The starting design is an antibody Fv set against a MoaD/ThiS family protein from Planctomycetota, with its heavy and light loops lying across a largely helical face.

Target sequence: MKMQDHVKTVLKNDSQPDLGCGTLVVNLFAGLAEVAGTRQIQLDWKSGTAEVLRIQLGQICPSIVKLLSLSAIAIEHEVVDDTMLVCEGAEVNVFPPVSGG

Starting design: VH: QVQLVQSGAEVKKPGASVKVSCKASGYTFTIYLIHWVRQAPGQGLEWMGWINPNSGNTNFAQIFQGRVTLTRDTSISTAYMDLNRLKSDDTAVYYCARFDFPFDGGGYSITNVWGAGTTVTVSS VL: DIQMTQSPSSLSASVGDRVTITCQASQDIDTYLNWYQQQPGKAPKLLIYDASSLQTGVPSRFSGSGSGTDFTFTISSLQPEDIGTYYCQQLYGPMTFGGGTKLEIK

Backbone model:
Amino acid sequence: MKMQDHVKTVLKNDSQPDLGCGTLVVNLFAGLAEVAGTRQIQLDWKSGTAEVLRIQLGQICPSIVKLLSLSAIAIEHEVVDDTMLVCEGAEVNVFPPVSGG
Amino acid sequence: QVQLVQSGAEVKKPGASVKVSCKASGYTFTIYLIHWVRQAPGQGLEWMGWINPNSGNTNFAQIFQGRVTLTRDTSISTAYMDLNRLKSDDTAVYYCARFDFPFDGGGYSITNVWGAGTTVTVSS
Amino acid sequence: DIQMTQSPSSLSASVGDRVTITCQASQDIDTYLNWYQQQPGKAPKLLIYDASSLQTGVPSRFSGSGSGTDFTFTISSLQPEDIGTYYCQQLYGPMTFGGGTKLEIK
Repeated sequence: MKMQDHVKTVLKNDSQPDLGCGTLVVNLFAGLAEVAGTRQIQLDWKSGTAEVLRIQLGQICPSIVKLLSLSAIAIEHEVVDDTMLVCEGAEVNVFPPVSGG
Repeated sequence: QVQLVQSGAEVKKPGASVKVSCKASGYTFTIYLIHWVRQAPGQGLEWMGWINPNSGNTNFAQIFQGRVTLTRDTSISTAYMDLNRLKSDDTAVYYCARFDFPFDGGGYSITNVWGAGTTVTVSS
Repeated sequence: DIQMTQSPSSLSASVGDRVTITCQASQDIDTYLNWYQQQPGKAPKLLIYDASSLQTGVPSRFSGSGSGTDFTFTISSLQPEDIGTYYCQQLYGPMTFGGGTKLEIK
């Protein structure tokens, strides 16, 4: 999709000319989705570490911050530590801790 | 150290616009939201909205929809608040602020930073 | 759109008194609540975060409690420098503040 032909309701990132409008769709599971009131958060995103992603998610959706701090971030089906680089278009899934049940 | 430095006082006439700047330092500007809060003389704190400096996305209190524009310039780590169609009851101190959230709950201090405020006076 | 109802709107107390201020949220906000002190001509200063956690450098006479919808801020023994206006702030959704409590010394 060309950057200019169709932009979702998400505002365009204006940081660099000629760059496409990068997005990241973050899937929230279990209690995270319940507390957030949604199963997905969409961000304008070029790249950054999983740490930056965690901070941004908490800033945008404050209600999940406490559970998010205990949650695992998975990129392309693998749980990553917070130093891992997350690129635009990656599949991101966020899993809260499981309890015995 | 984290700081938010705001532009100086403004005197405006009704119907004009004002643009207040907020320069961030001591952290990576694009990571945290910048909030705008105003306080009319003798009144309480009123949240206006936020901007995400990473994306430029904004969120506003309903009463400010259509009158407030929030922008930023990431090359100089500066956020801007533009309020148009000024009325006398827009006379207030305008603050920018960054609000942090604790992640681990272990008694860590959080970094809540407020600018010193920008006085905007709207009078004939 | 979470409304914060703060009580009282003003109060007058003597040095050494116990002071109590309350905030009620229009919906459950868990512990996502801060308390600020604002002295005239200054930006608000954070005293309590996460409903009950004392900010670094803030004297232990300040405390907060509560969760859900009902929150209490207490000064155990009022000092002259505690004069000012106190605000609660919810951070669960789009931020809103209580109406403020102006504290005066008798």

All structures and binding effects here come from computer modelling, with nothing measured. Numbering is sequential along each chain. Antibody residues are marked heavy or light, and the others belong to the target.

Heavy CDR-H1 lies along target Ile55, Gln56 and Gln59, and heavy Asn52 hydrogen-bonds to Gln56. Heavy Phe101 and Phe103 cover a patch that includes Pro62 and Val65. Light Thr31, Tyr32 and Asp50 gather around target Lys66.

The first candidate, heavy F99E with light L91S, ranks far worse than the start, and the model cannot place it reliably. Heavy Phe99 had bonded to Gln59 through its backbone, while light Leu91 only grazed Pro62. Putting charged and polar groups where hydrophobic ones sat may disturb the loops' footing.

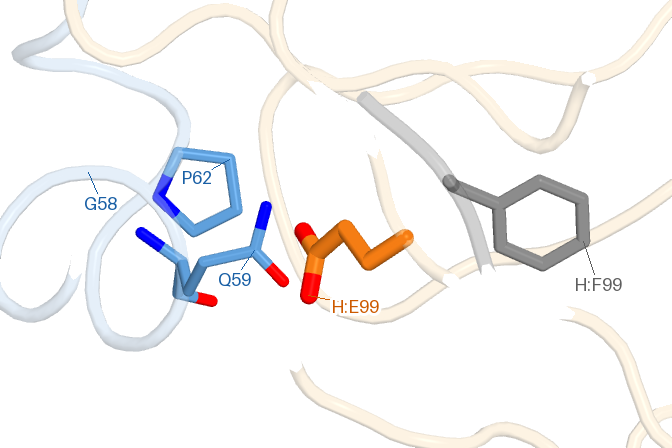
Heavy F99E, overlaid on the earlier pose near target Gly58, Gln59 and Pro62, with the old side chain gray, the new one orange and the target blue. In every panel, a dashed line is a polar contact in that particular model; some don't hold up in repeat predictions, and the text doesn't count them.

Heavy L33F, S55N, F99L and T111K together are predicted to boost binding, and this candidate becomes the current lead. In a shifted pose, heavy Phe33 keeps the Gln59 contacts of the leucine and also reaches Ile60, a plausible benefit of its broader surface. Heavy Asn55 adds a hydrogen bond to the Asp44 backbone. Heavy Leu99 gives up its Gln59 bond, though heavy Ile31 gains one, and heavy Lys111 stays clear of the target. No single change can take the credit.

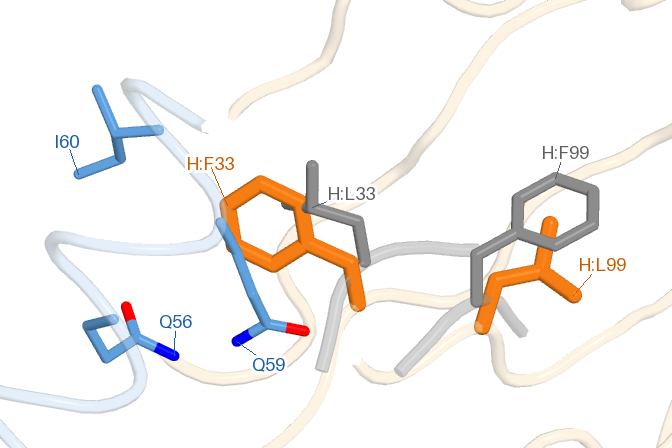
Heavy L33F and F99L beside target Gln56, Gln59 and Ile60.

With heavy T58N and Y108W, the ranking holds level and the current lead stays. The pose moves, and the tryptophan spreads over Arg54, Ile55, Leu68 and Ser69, where the tyrosine met only Ile55. Heavy position 58 makes no lasting contact either way. Wider coverage brings no evident gain.

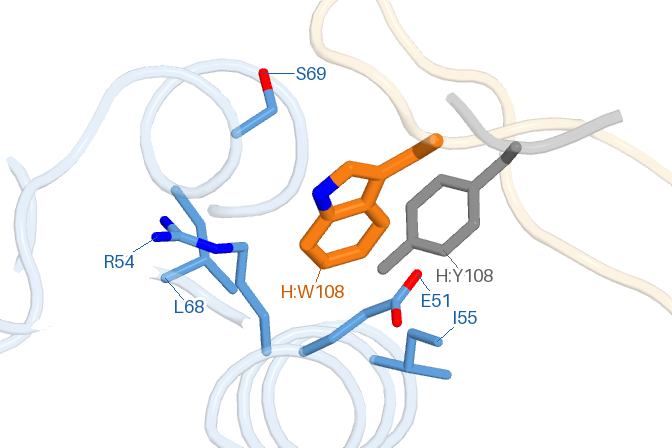
Heavy Y108W among target Arg54, Ile55, Leu68 and Ser69.

Pairing heavy N52F with light Y92K is predicted to diminish binding sharply, leaving no dependable pose. Phenylalanine cannot supply the hydrogen bond that heavy Asn52 made to Gln56, and lysine replaces a ring that rested on Ser63. Either loss could matter.

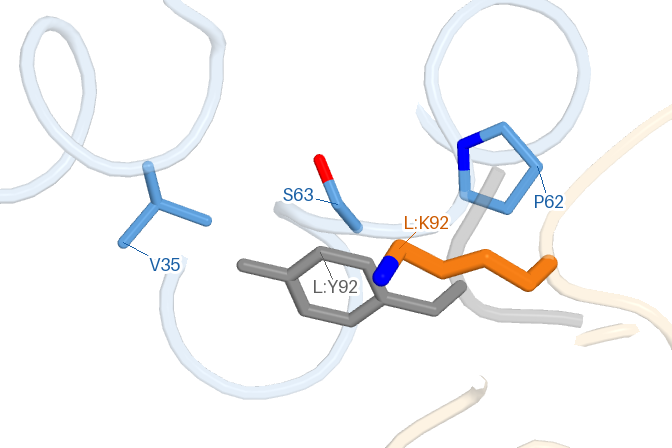
Light Y92K near target Val35, Pro62 and Ser63.

A candidate carrying heavy F33Y, N54I and N55D plus light Y32F also ranks far worse, with its placement unresolved. Heavy Asp55 would bring a negative charge next to target Asp44, and light Phe32 lacks the hydroxyl that can bond to the backbone of Ser63 and Lys66. These are only suspects, since the other changes also border the target.

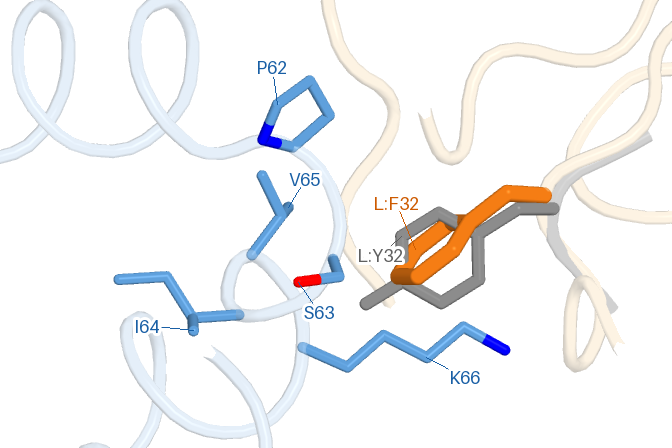
Light Y32F, overlaid on the earlier pose by target Ser63, Val65 and Lys66.

Light D30E and Y32V rank worse than the current lead. The short valine only brushes Pro62 and Ser63, losing the tyrosine's hydrogen bonds and its contact with Lys66. The glutamate also ends up away from Lys66, and light Tyr92 loses a backbone bond to Ser63 as the pose shifts. A looser hold on this helix is the likely cost.

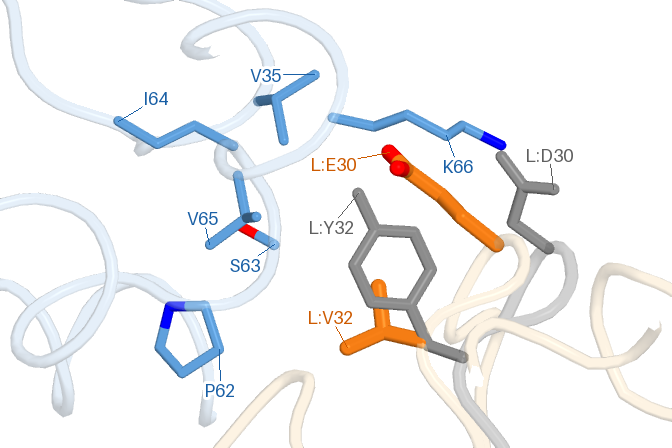
Light Y32V and D30E near target Val35, Ser63 and Lys66.

Heavy N54G with G107T ranks better and takes over as the current lead. Heavy Thr107 hydrogen-bonds to Asp82, where glycine had no steady partner. Heavy position 54 touches the target only lightly before and after, but glycine may ease the CDR-H2 turn. In the new pose, heavy Asn57 bonds to Asp44 while heavy Asn55 loses its bond there.

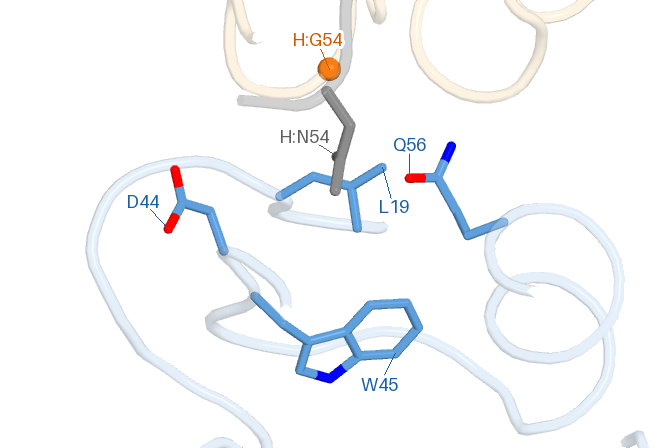
Heavy N54G near target Leu19, Asp44, Trp45 and Gln56.

Combining heavy F33Y and Y108F is predicted to diminish binding. Heavy Phe108 extends from Ile55 to Arg54, Val65 and Ser69, but heavy Tyr33 loses Ile60. The added hydroxyl may sit poorly against that hydrophobic side chain.

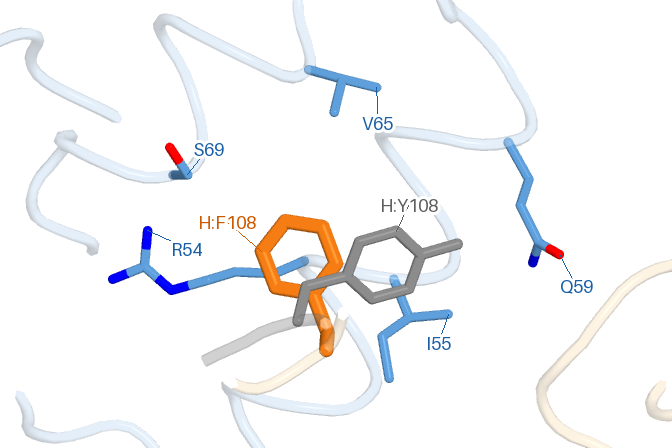
Heavy Y108F among target Arg54, Ile55, Val65 and Ser69.

Heavy P102V and N112T are predicted to boost binding, and both pass into the current lead. Neither position holds a contact before or after, so the effect is probably indirect, perhaps through the shape of CDR-H3 once proline's constraint is lifted. The pose shifts, and the Gln59 hydrogen bonds pass from the backbones of heavy Ile31 and Phe33 to heavy His35 and the heavy Leu99 backbone. Heavy Asn55 regains its Asp44 bond.

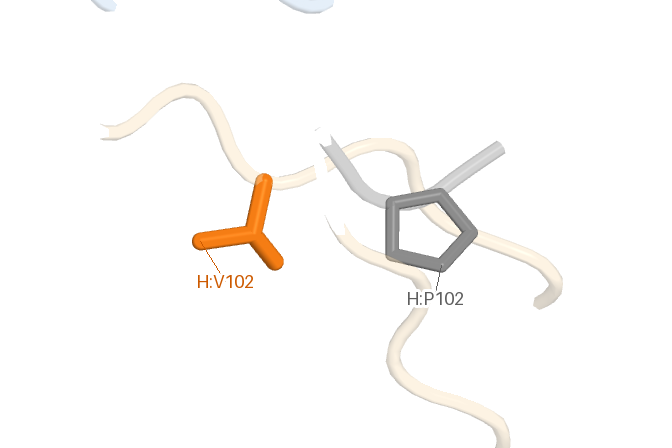
Heavy P102V, with the old binder overlaid on the new pose and no target residue near enough to draw.

Heavy T58L and T107S leave predicted binding essentially unchanged, and neither is kept. Heavy position 58 now lies against a target loop, where leucine drops threonine's hydrogen bond to Asn13 but preserves the backbone pairing with Leu11. Heavy position 107 merely skims Ser69 with either residue.

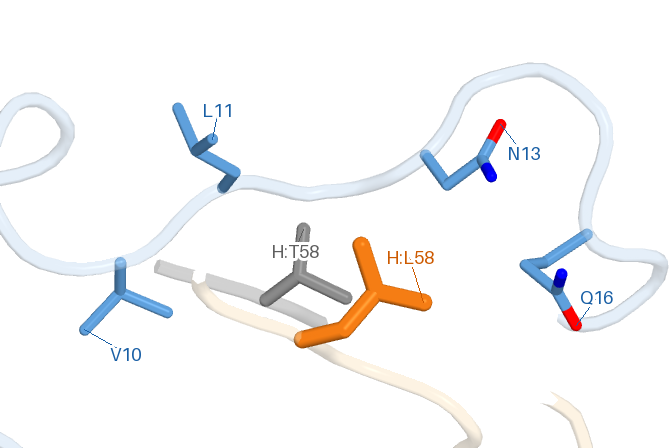
Heavy T58L beside target Val10, Leu11 and Asn13.

The candidate with heavy N52D and F103Y ranks worse. Heavy Tyr103 retains the phenylalanine's contacts, adds Ile55 and bonds to the Arg54 backbone. Heavy Asp52, however, loses the Gln56 hydrogen bond, possibly because a carboxylate cannot donate as an amide does. The Gln59 bonds also revert to their earlier arrangement.

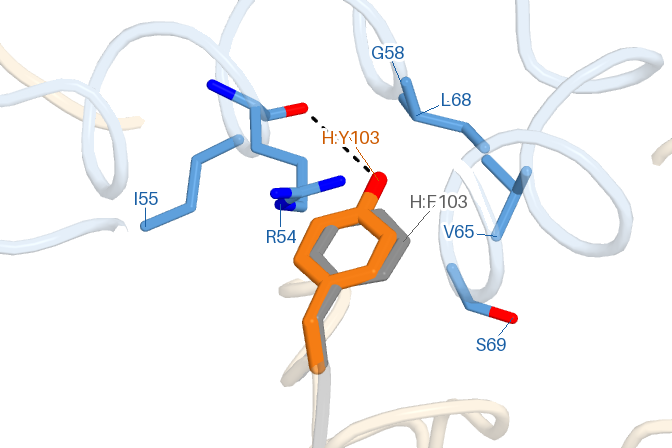
Heavy F103Y among target Arg54, Ile55, Val65, Leu68 and Ser69.

Heavy F33D alongside light Y32D is predicted to diminish binding greatly, and no trustworthy pose emerges. The heavy ring had covered Gln56, Gln59 and Ile60, and the light one Ser63 and Lys66. Small, charged aspartates probably cannot fill those spaces and would be costly to bury.

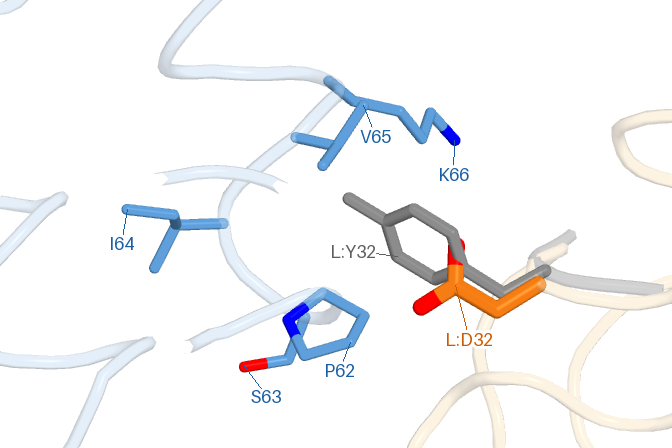
Light Y32D, overlaid on the earlier pose by target Ser63, Val65 and Lys66.

Changing heavy F103L and light Y32K gives a worse ranking and a shifted pose. Heavy Leu103 lets go of Arg54, Val65, Leu68 and Ser69, which suggests leucine lacks the reach for this patch. Light Lys32 still touches Ser63 but makes none of the tyrosine's backbone hydrogen bonds.

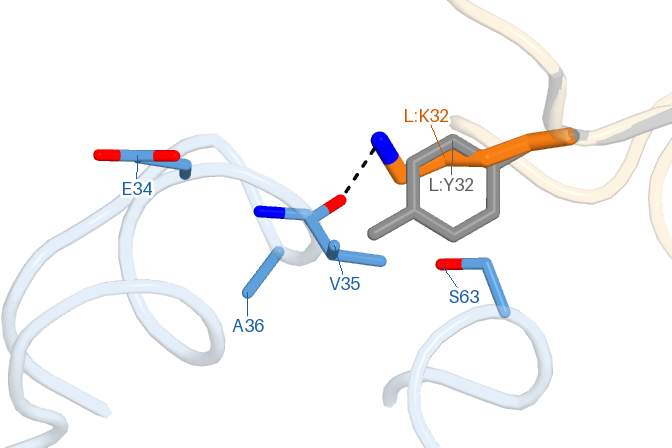
Light Y32K near target Glu34, Val35 and Ser63, with the old binder overlaid on the new pose.

Heavy F33Y, N57V and Y108F with light L91S rank far below the current lead. Heavy Val57 abandons Val10, Leu11 and Lys12, including the asparagine's bond to the Lys12 backbone, and heavy Tyr33 again loses Ile60. Heavy Phe108 keeps Val65 and Lys66, and light position 91 remains marginal, so the first two changes look the likelier causes.

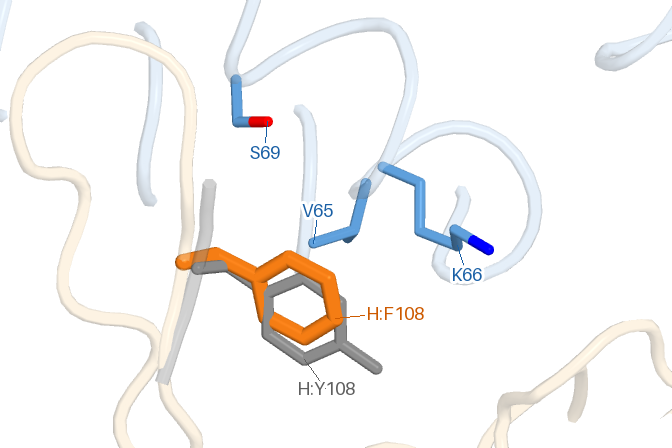
Heavy Y108F next to target Val65, Lys66 and Ser69.

Predicted binding is about the same after heavy D104G, T107K, K111R and T112A, so the current lead stands. Heavy position 107 still just grazes Ser69, and the rest stay off the target, which may explain the tolerance.

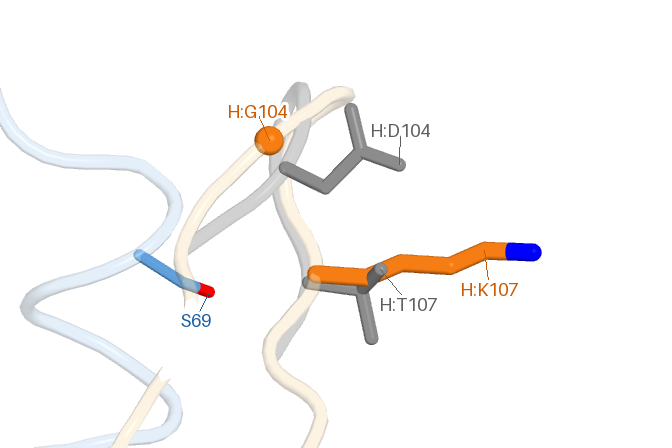
Heavy T107K and D104G near target Ser69.

Heavy F33Y with G56W is predicted to diminish binding. The tyrosine once more misses Ile60. Heavy Trp56 reaches Gln16 but forfeits glycine's backbone bond with Asn13, perhaps because its bulk holds the loops apart.

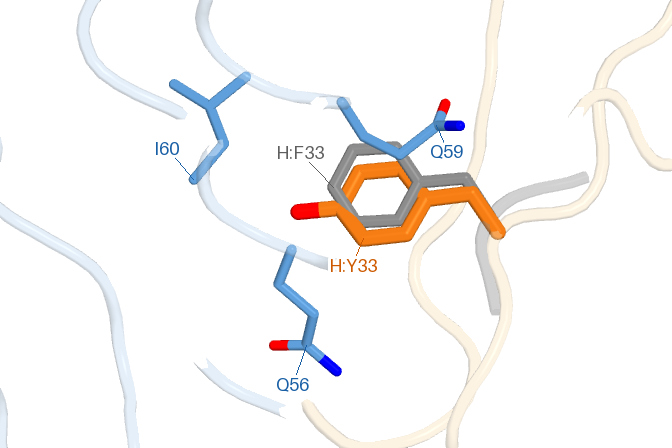
Heavy F33Y beside target Gln56, Gln59 and Ile60.

Heavy F103R with light D30L, T31A and Y32F ranks worse. In an altered pose, the arginine forms a salt bridge with Asp82 and bonds to the Ser69 backbone, but it leaves Val65 and Leu68 and sits near the like charge of Arg54. The light changes remove a salt bridge and hydrogen bonds to Lys66, along with backbone bonds to Ser63 and Val65. The new charge pair apparently cannot offset all this.

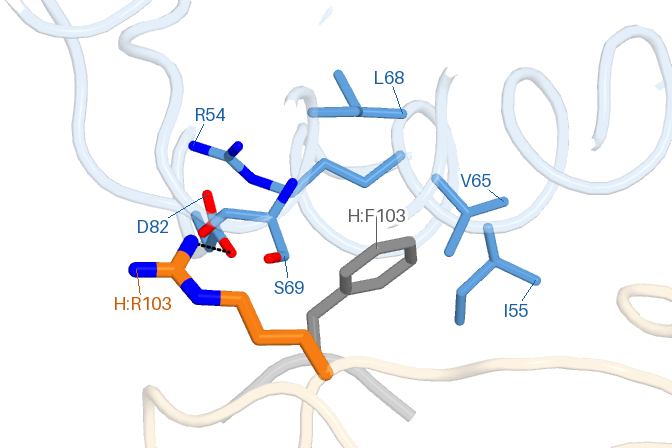
Heavy F103R among target Arg54, Val65, Leu68, Ser69 and Asp82.

Light Y32I and L91R rank level with the current lead and are not adopted. The isoleucine loses the tyrosine's hydrogen bonds but lies against Ser63 and Val65, while the arginine makes only glancing contacts. Light Asp30 settles against Lys66 and light Tyr92 gains a backbone bond with Ser63, which may compensate. The tyrosine is therefore replaceable in at least this combination.

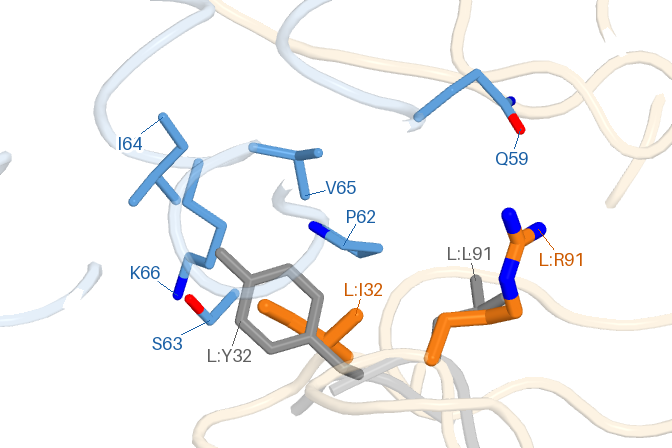
Light Y32I and L91R near target Gln59, Ser63, Val65 and Lys66.

The best design overall carries heavy L33F, N54G, S55N, F99L, P102V, G107T, T111K and N112T, with the original light chain. It ranks far better than the start, and its interface is modelled with confidence.

Final design: VH: QVQLVQSGAEVKKPGASVKVSCKASGYTFTIYFIHWVRQAPGQGLEWMGWINPGNGNTNFAQIFQGRVTLTRDTSISTAYMDLNRLKSDDTAVYYCARLDFVFDGGTYSIKTVWGAGTTVTVSS VL: DIQMTQSPSSLSASVGDRVTITCQASQDIDTYLNWYQQQPGKAPKLLIYDASSLQTGVPSRFSGSGSGTDFTFTISSLQPEDIGTYYCQQLYGPMTFGGGTKLEIK

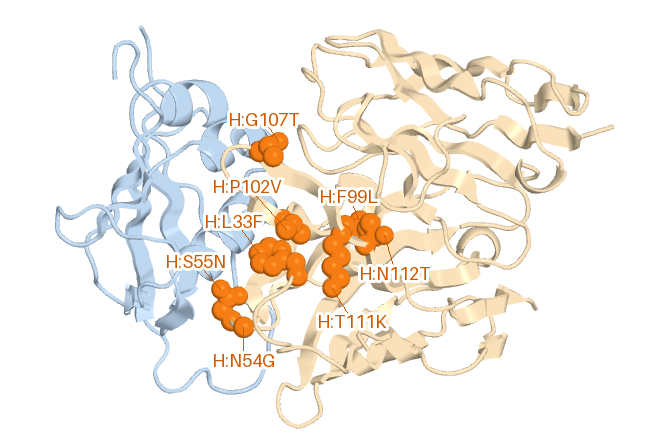
The final complex, with the target pale blue, the binder pale orange and the side chains that differ from the start as orange spheres.

Against this target, the predictions favor hydrophobic rings on the helices: heavy Phe33 reaching Ile60, heavy Phe101 over Pro62 and Val65, and heavy Phe103 spanning Val65 and Leu68. Around them they favor neutral hydrogen-bonding side chains, with heavy Asn52 for Gln56, heavy His35 for Gln59 and heavy Asn55 for Asp44. The loop from Val10 to Asn13 appears to suit close backbone pairing, supported by heavy Gly56 and Asn57. Lys66 is met by acidic and hydroxyl groups at light Asp30 and Thr31, with tyrosine, or isoleucine in one combination, at light position 32.

The predictions disfavor charge in place of the contacting rings, tyrosine at heavy position 33, bulk at heavy position 56 and loss of the amides at heavy positions 52 and 57. Each was tested only alongside other changes, so these preferences remain inferences.